Biochemist: The target is outer membrane protein assembly factor BamE from Hahella: MTKTKAFLLSLSLAFSALQAHAHPNHDRLQSIPEETAQDRGDFVMKKMVGAKRLDASWTHAERVETLYMDKGEEHLWRVSYKNSSAADAVKQTFFIFLDDNGNYVTSNYTGQP

The starting minibinder is: MKIFSKDKEFLLFLQNEGGGKFKVELYLKGGLPFMDVEITPEQVELIKERIREFFKERGLDEEILDHYLFALDVKADYLKEEIKKRQ

Modelled complex:
Amino acid sequence: MTKTKAFLLSLSLAFSALQAHAHPNHDRLQSIPEETAQDRGDFVMKKMVGAKRLDASWTHAERVETLYMDKGEEHLWRVSYKNSSAADAVKQTFFIFLDDNGNYVTSNYTGQP
Amino acid sequence: MKIFSKDKEFLLFLQNEGGGKFKVELYLKGGLPFMDVEITPEQVELIKERIREFFKERGLDEEILDHYLFALDVKADYLKEEIKKRQ
């Protein structure tokens, strides 16, 4: 059993698979546009800083990648932010995960949902 | 594909319902919902308190609770902004 934070908070894979199977419309042919995923990620980052889940240096973090992860029945947007001001190198990139409707699902420093 | 606490699977679903509302479902995976309500953003604090009580009564993981409460805040705030854009 590995270290717990991202492991405990990464319910998105089960959520997406269950949601796709349990809902009447399991055929979600389209996700939100990439630009919408970027806007939603930016919104989440503001909330992270405002709630002090990320320190204030993350206010100016650069969005560096927007990736749609489509692995079997698992569908997530991953929006990645870089803060070279962070002292800990392993905490210089932060990942926001969104579902096909742009809802916040989870976040971490590993990039694995 | 299951990513959850070491002891239990918990699922929170947040779905737009129109009319300025969103649906909140919370349940242990494989079971019936413990919570299945439609709320407005103004009702989010009441729902968060009920989720806190649910976790406390069952001794559930505080880190998962914190994550779910944040997801609810983000959803409510985003919906508030979408409502304003329609006006």
């Amino acid at each position: 059993m590995t270290k717990t934070k991202a492991f405990l908070l990464s319910l998105s894979l089960a959520f997406s698979a269950l949601q796709a199977h349990a809902h009447p419309n399991h055929d979600r042919l389209q996700s939100i546009p990439e630009e919408t995923a970027q806007d939603r990620g930016d919104f989440v980052m503001k909330k992270m800083v405002g709630a002090k889940r990320l320190d204030a240096s993350w206010t100016h973090a650069e969005r560096v990648e927007t990736l749609y992860m489509d692995k079997g029945e698992e569908h997530l947007w991953r929006v990645s932010y870089k803060n070279s001001s962070a002292a800990d190198a392993v905490k210089q990139t932060f990942f926001i995960f969104l579902d096909d409707n742009g809802n916040y699902v989870t976040s971490n420093y590993t990039g694995q949902p | 594909m299951k990513i959850f606490s070491k002891d239990k699977e918990f699922l929170l679903f947040l779905q737009n319902e129109g009319g300025g509302k969103f649906k909140v479902e919370l349940y242990l995976k494989g079971g019936l919902p413990f919570m299945d309500v439609e709320i407005t953003p103004e009702q989010v604090e009441l729902i968060k308190e009920r989720i806190r009580e649910f976790f406390k009564e069952r001794g559930l993981d505080e880190e998962i609770l914190d994550h779910y409460l944040f997801a609810l805040d983000v959803k409510a705030d985003y919906l508030k902004e979408e409502i304003k854009k329609r006006q």

Structural biologist: Every structure, and every verdict on whether binding rises, falls or holds, is computed rather than measured.

Biochemist: The first step swaps in F70W and D77Q on the binder. Is predicted binding stronger or weaker?

Structural biologist: Far weaker, so the start remains our reference, the best design so far. On the binder's second helix, F70 nestles against target K47, M48, R53 and Y104, while D77 makes a salt bridge with K47. The variant cannot be placed reliably, and neither swap can be blamed alone.

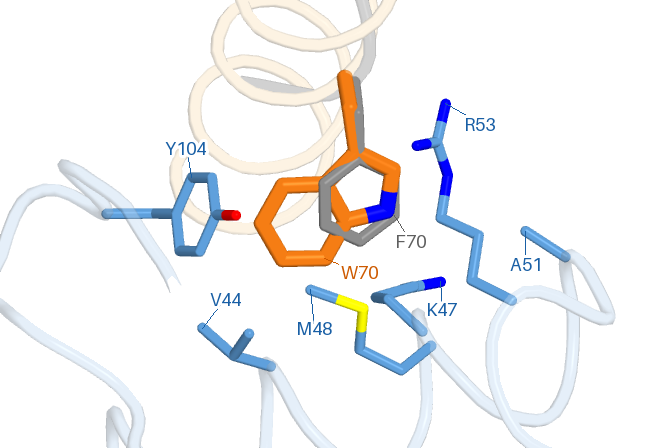
F70W overlaid on the earlier pose, with the old side chain gray, the new orange, and target residues including K47, M48 and Y104 blue. The close-ups each come from a single predicted structure, whose polar contacts are dashed; the description keeps to bonds found in a majority of the models.

Biochemist: Would ordering F13L give me a better binder?

Structural biologist: No, the prediction is an equivalent one, so the reference stands. The pose changes, but neither side chain at this first-strand position holds a steady target contact.

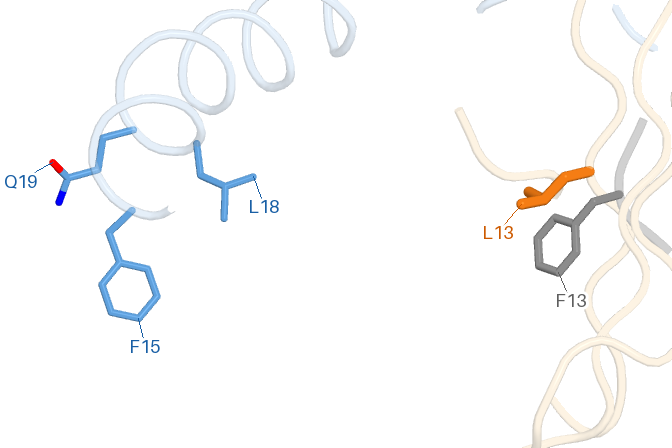
F13L with target F15, L18 and Q19.

Biochemist: Would you keep E81Q or drop it?

Structural biologist: Either way; modelled binding hardly moves, and E81 stays. Both side chains rest on target F43 from the second helix, suggesting the charge matters little.

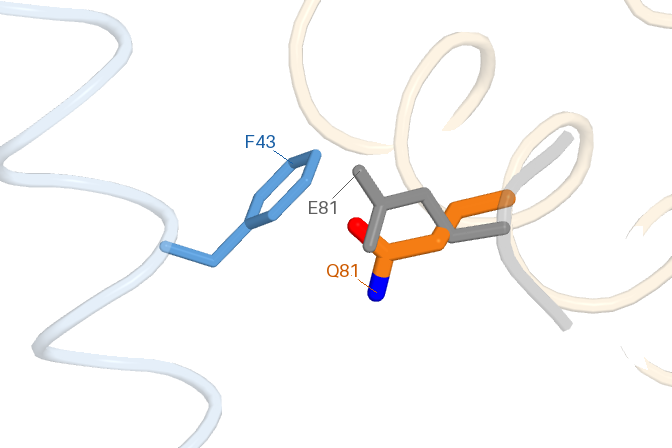
E81Q beside target F43.

Biochemist: My colleague expects Y78V to bind more poorly. Is that true?

Structural biologist: Yes, the prediction agrees, so Y78 stays. This second-helix tyrosine lies against target R40 and F43 and hydrogen-bonds to R40. Valine touches both without that bond, and binder V74 and D77 lose target K47. A large ring probably fits better.

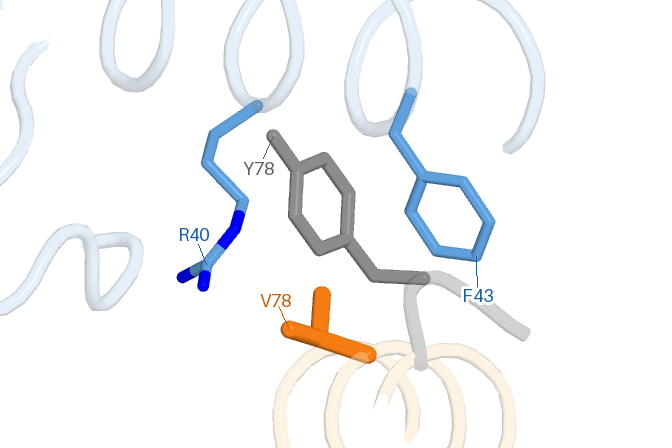
Y78V beside target R40 and F43.

Biochemist: Is Q15D an improvement over the reference?

Structural biologist: Yes, a predicted improvement, and our new reference. On the first strand, glutamine has no steady partner, whereas aspartate hydrogen-bonds to target N101. That may help, though the pose also shifts.

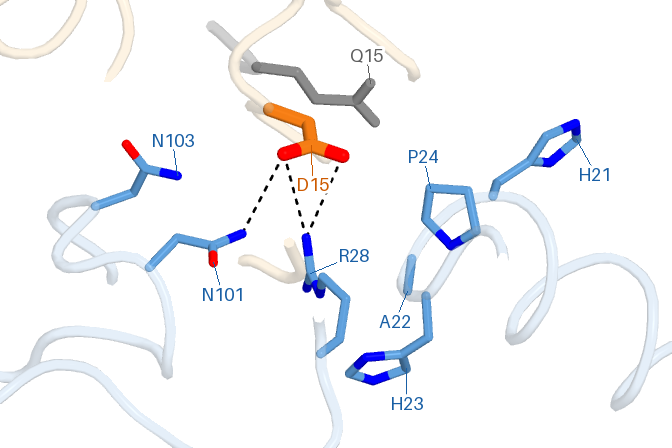
Q15D with target H23, N101 and N103.

Biochemist: Pick the word for H67T's predicted binding: stronger or weaker?

Structural biologist: Stronger, so it carries forward. In the reference, this second-helix histidine touches target Y104 and T106 and hydrogen-bonds to the V105 backbone. Threonine only grazes them, and binder K75 nears the similarly charged target R40. These contacts don't explain the gain.

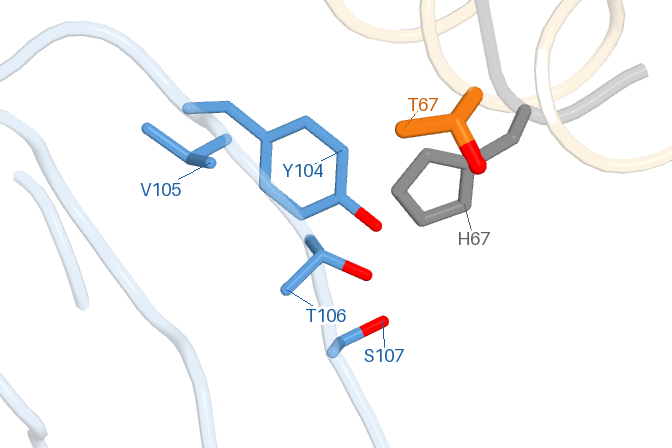
H67T beside target Y104, V105 and T106.

Biochemist: Would I get a better binder by ordering K2Q?

Structural biologist: No, expect an equivalent one; K2 stays. This loop position trades contact with target E73 for a brush against V105, apparently at little cost.

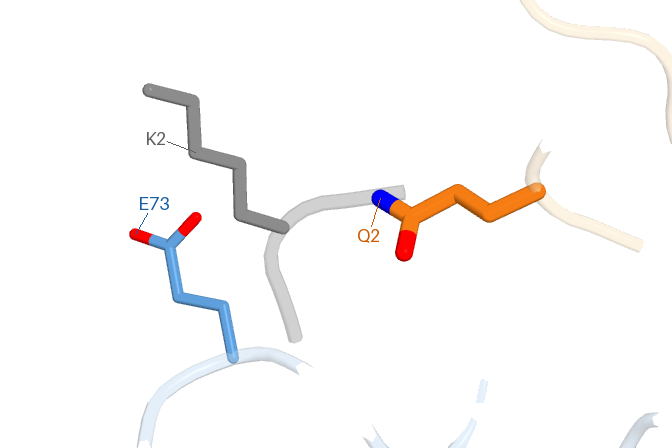
K2Q near target E73, with the old binder overlaid on the new pose.

Biochemist: Keep or drop Y78S?

Structural biologist: Drop it; predicted binding suffers. Serine still hydrogen-bonds to target R40 and touches F43, but no longer packs against R40. Together with valine, that suggests the ring's bulk matters.

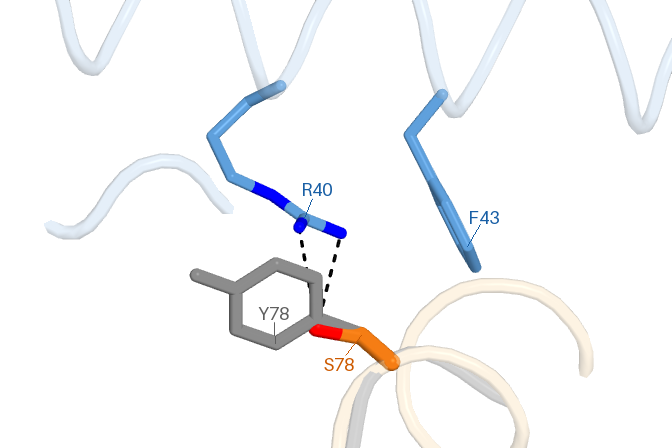
Y78S near target R40 and F43, with the old binder overlaid on the new pose.

Biochemist: My colleague predicts poorer binding for F70L with Y78W. Your opinion?

Structural biologist: Poorer is the computed outcome too, so neither is kept. Leucine loses target K47, while tryptophan adds target D39 but gives up the R40 hydrogen bond. This step alone cannot separate their effects.

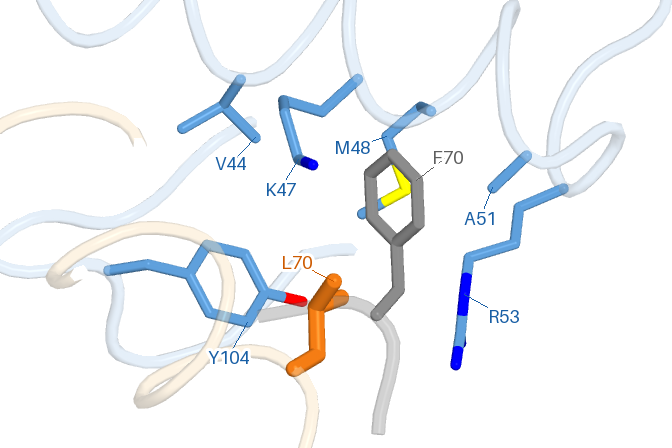
F70L among target K47, M48, R53 and Y104.

Biochemist: Is F70L alone an improvement?

Structural biologist: No, it's a large predicted setback, and is dropped. Leucine keeps target M48, R53 and Y104, but both it and binder V74 lose target K47. Phenylalanine's flat face probably covers this patch better. The milder loss with Y78W hints that tryptophan partly compensates.

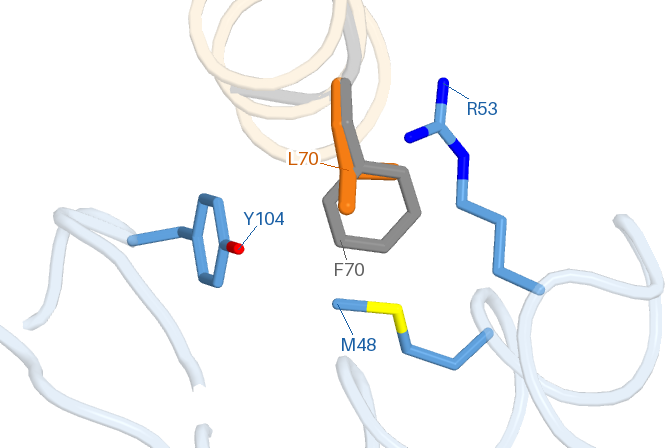
F70L near target M48, R53 and Y104, with the old binder overlaid on the new pose.

Biochemist: And F70N: stronger or weaker in the model?

Structural biologist: Far weaker, so F70 stays. No dependable pose emerges, but a small polar amide presumably cannot replace the ring's packing against target M48 and Y104.

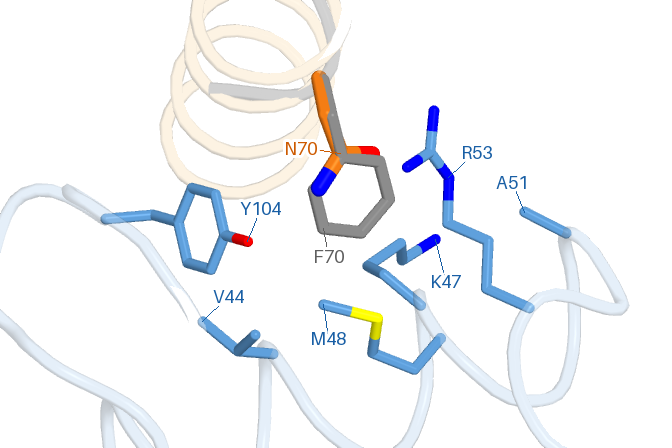
F70N overlaid on the earlier pose, among target K47, M48, R53 and Y104.

Biochemist: Would ordering F70R get me something better?

Structural biologist: No, a much worse binder by prediction, so the reference holds. Again the placement is uncertain. Arginine would plausibly bring an unwelcome positive charge beside target K47 and R53.

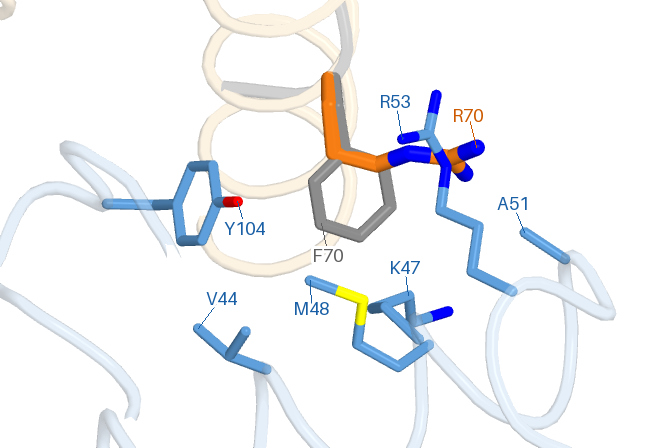
F70R overlaid on the earlier pose, among target K47, M48, R53 and Y104.

Biochemist: Would you keep or drop L11I with E82L?

Structural biologist: Keep them as the new reference; computed binding improves. Neither position 11 on the first strand nor 82 on the second helix steadily touches the target, just before or after these swaps. As the pose shifts, binder F13 and E25 engage target H26, and binder D15 regains a lapsed hydrogen bond to target N101. The benefit looks indirect and can't be assigned to either swap.

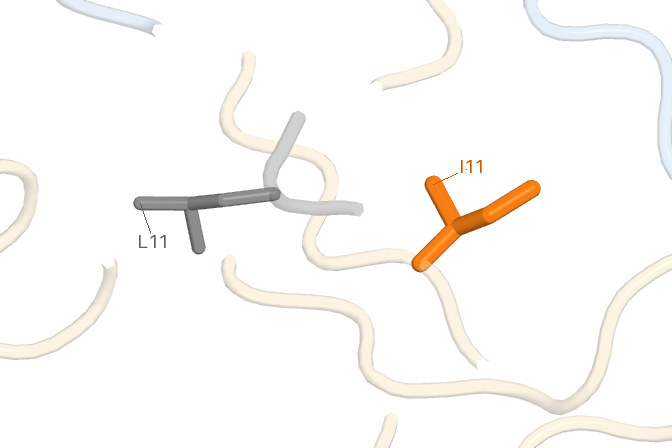
L11I, with the old binder overlaid on the new pose and no target residue near enough to draw.

Biochemist: Is my colleague right to expect poorer binding from M1Q with I3M?

Structural biologist: No, predicted binding is stronger, and both carry forward. In the binder's opening loop, position 1 moves from target H75 to K71. Where I3 touches target V105, M3 reaches M69, K71, E74, L76 and P113, with a backbone hydrogen bond to E74. Binder F4 also gains target L76, V105 and P113. Flexible methionine may help seat the loop, though neither swap is tested alone.

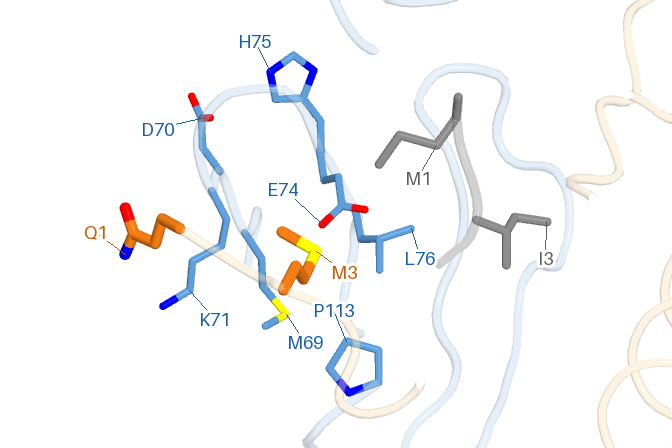
M1Q and I3M near target M69, K71, E74 and L76, with the old binder overlaid on the new pose.

Biochemist: Does L46E with T67H improve on the reference?

Structural biologist: No, it's predicted to be on par, and neither is adopted. Position 46, on the first helix, loses its contact with target K5. Histidine keeps threonine's packing on target T106 and adds hydrogen bonds to Y104 and T106. The effects might cancel, or both be small.

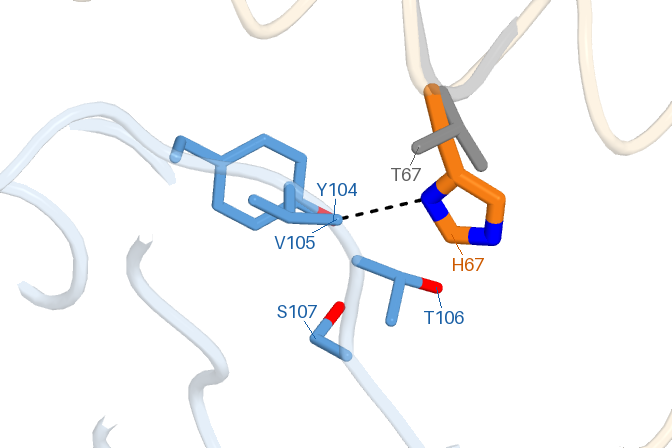
T67H near target Y104 and T106, with the old binder overlaid on the new pose.

Biochemist: For F13S with F70W, is modelled binding stronger or weaker?

Structural biologist: Weaker, so both go. Serine loses target H26. Tryptophan keeps phenylalanine's partners and adds target A51, but binder M3 loses packing on target M69, K71 and E74. Either swap could be responsible.

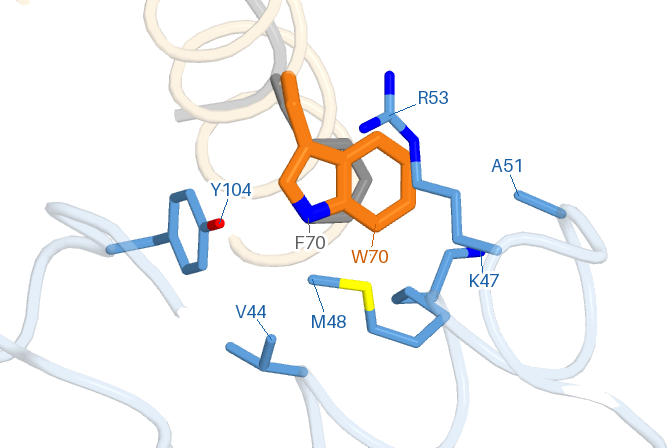
F70W among target K47, M48, A51, R53 and Y104.

Biochemist: Would ordering D15A give me a better binder?

Structural biologist: No, a computed equivalent, so D15 stays. Alanine merely skims target N101 and N103. The N101 hydrogen bond thus seems dispensable here, and Q15D may have helped partly by shortening the side chain.

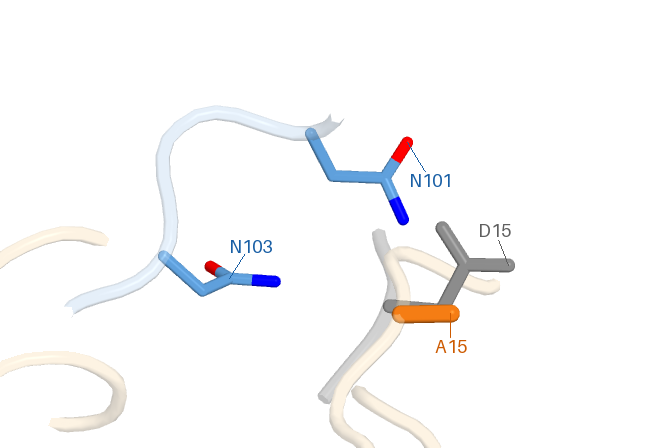
D15A beside target N101 and N103.

Biochemist: Which design comes out best overall?

Structural biologist: The one carrying M1Q, I3M, L11I, Q15D, H67T and E82L. It is predicted to bind far better than the start, with a confidently modelled interface: QKMFSKDKEFILFLDNEGGGKFKVELYLKGGLPFMDVEITPEQVELIKERIREFFKERGLDEEILDTYLFALDVKADYLKELIKKRQ

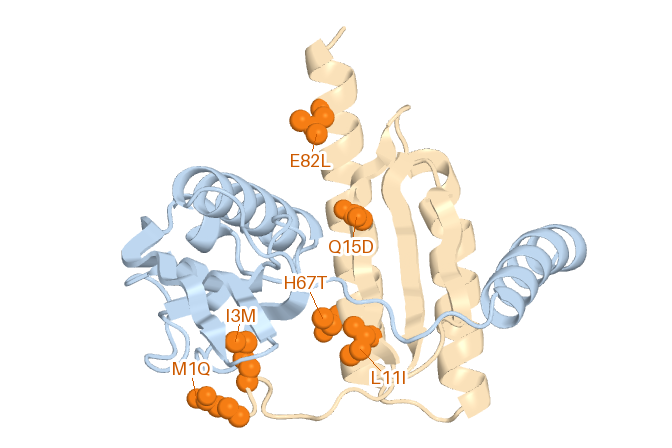
The final complex, with the target pale blue, the binder pale orange, and side chains differing from the start as orange spheres.

Biochemist: So what does this target want from a binder?

Structural biologist: The predictions favor a second helix anchored by two aromatic rings: phenylalanine at 70 against target K47, M48, R53 and Y104, and tyrosine at 78 against target R40 and F43. Alongside, binder D66 and D77 form salt bridges with target R53 and K47, though neither is tested alone.

They also favor an opening loop with Q1 and hydrophobic M3 and F4, the latter two near target L76 and P113, and a pose that brings binder F13 and E25 to target H26. Short side chains suit binder position 15, threonine suits 67, and positions 2 and 81 tolerate glutamine.

They disfavor shrinking 78 to valine or serine and, most sharply, putting leucine, asparagine or arginine at 70. Tryptophan there also fares poorly in both pairings tried.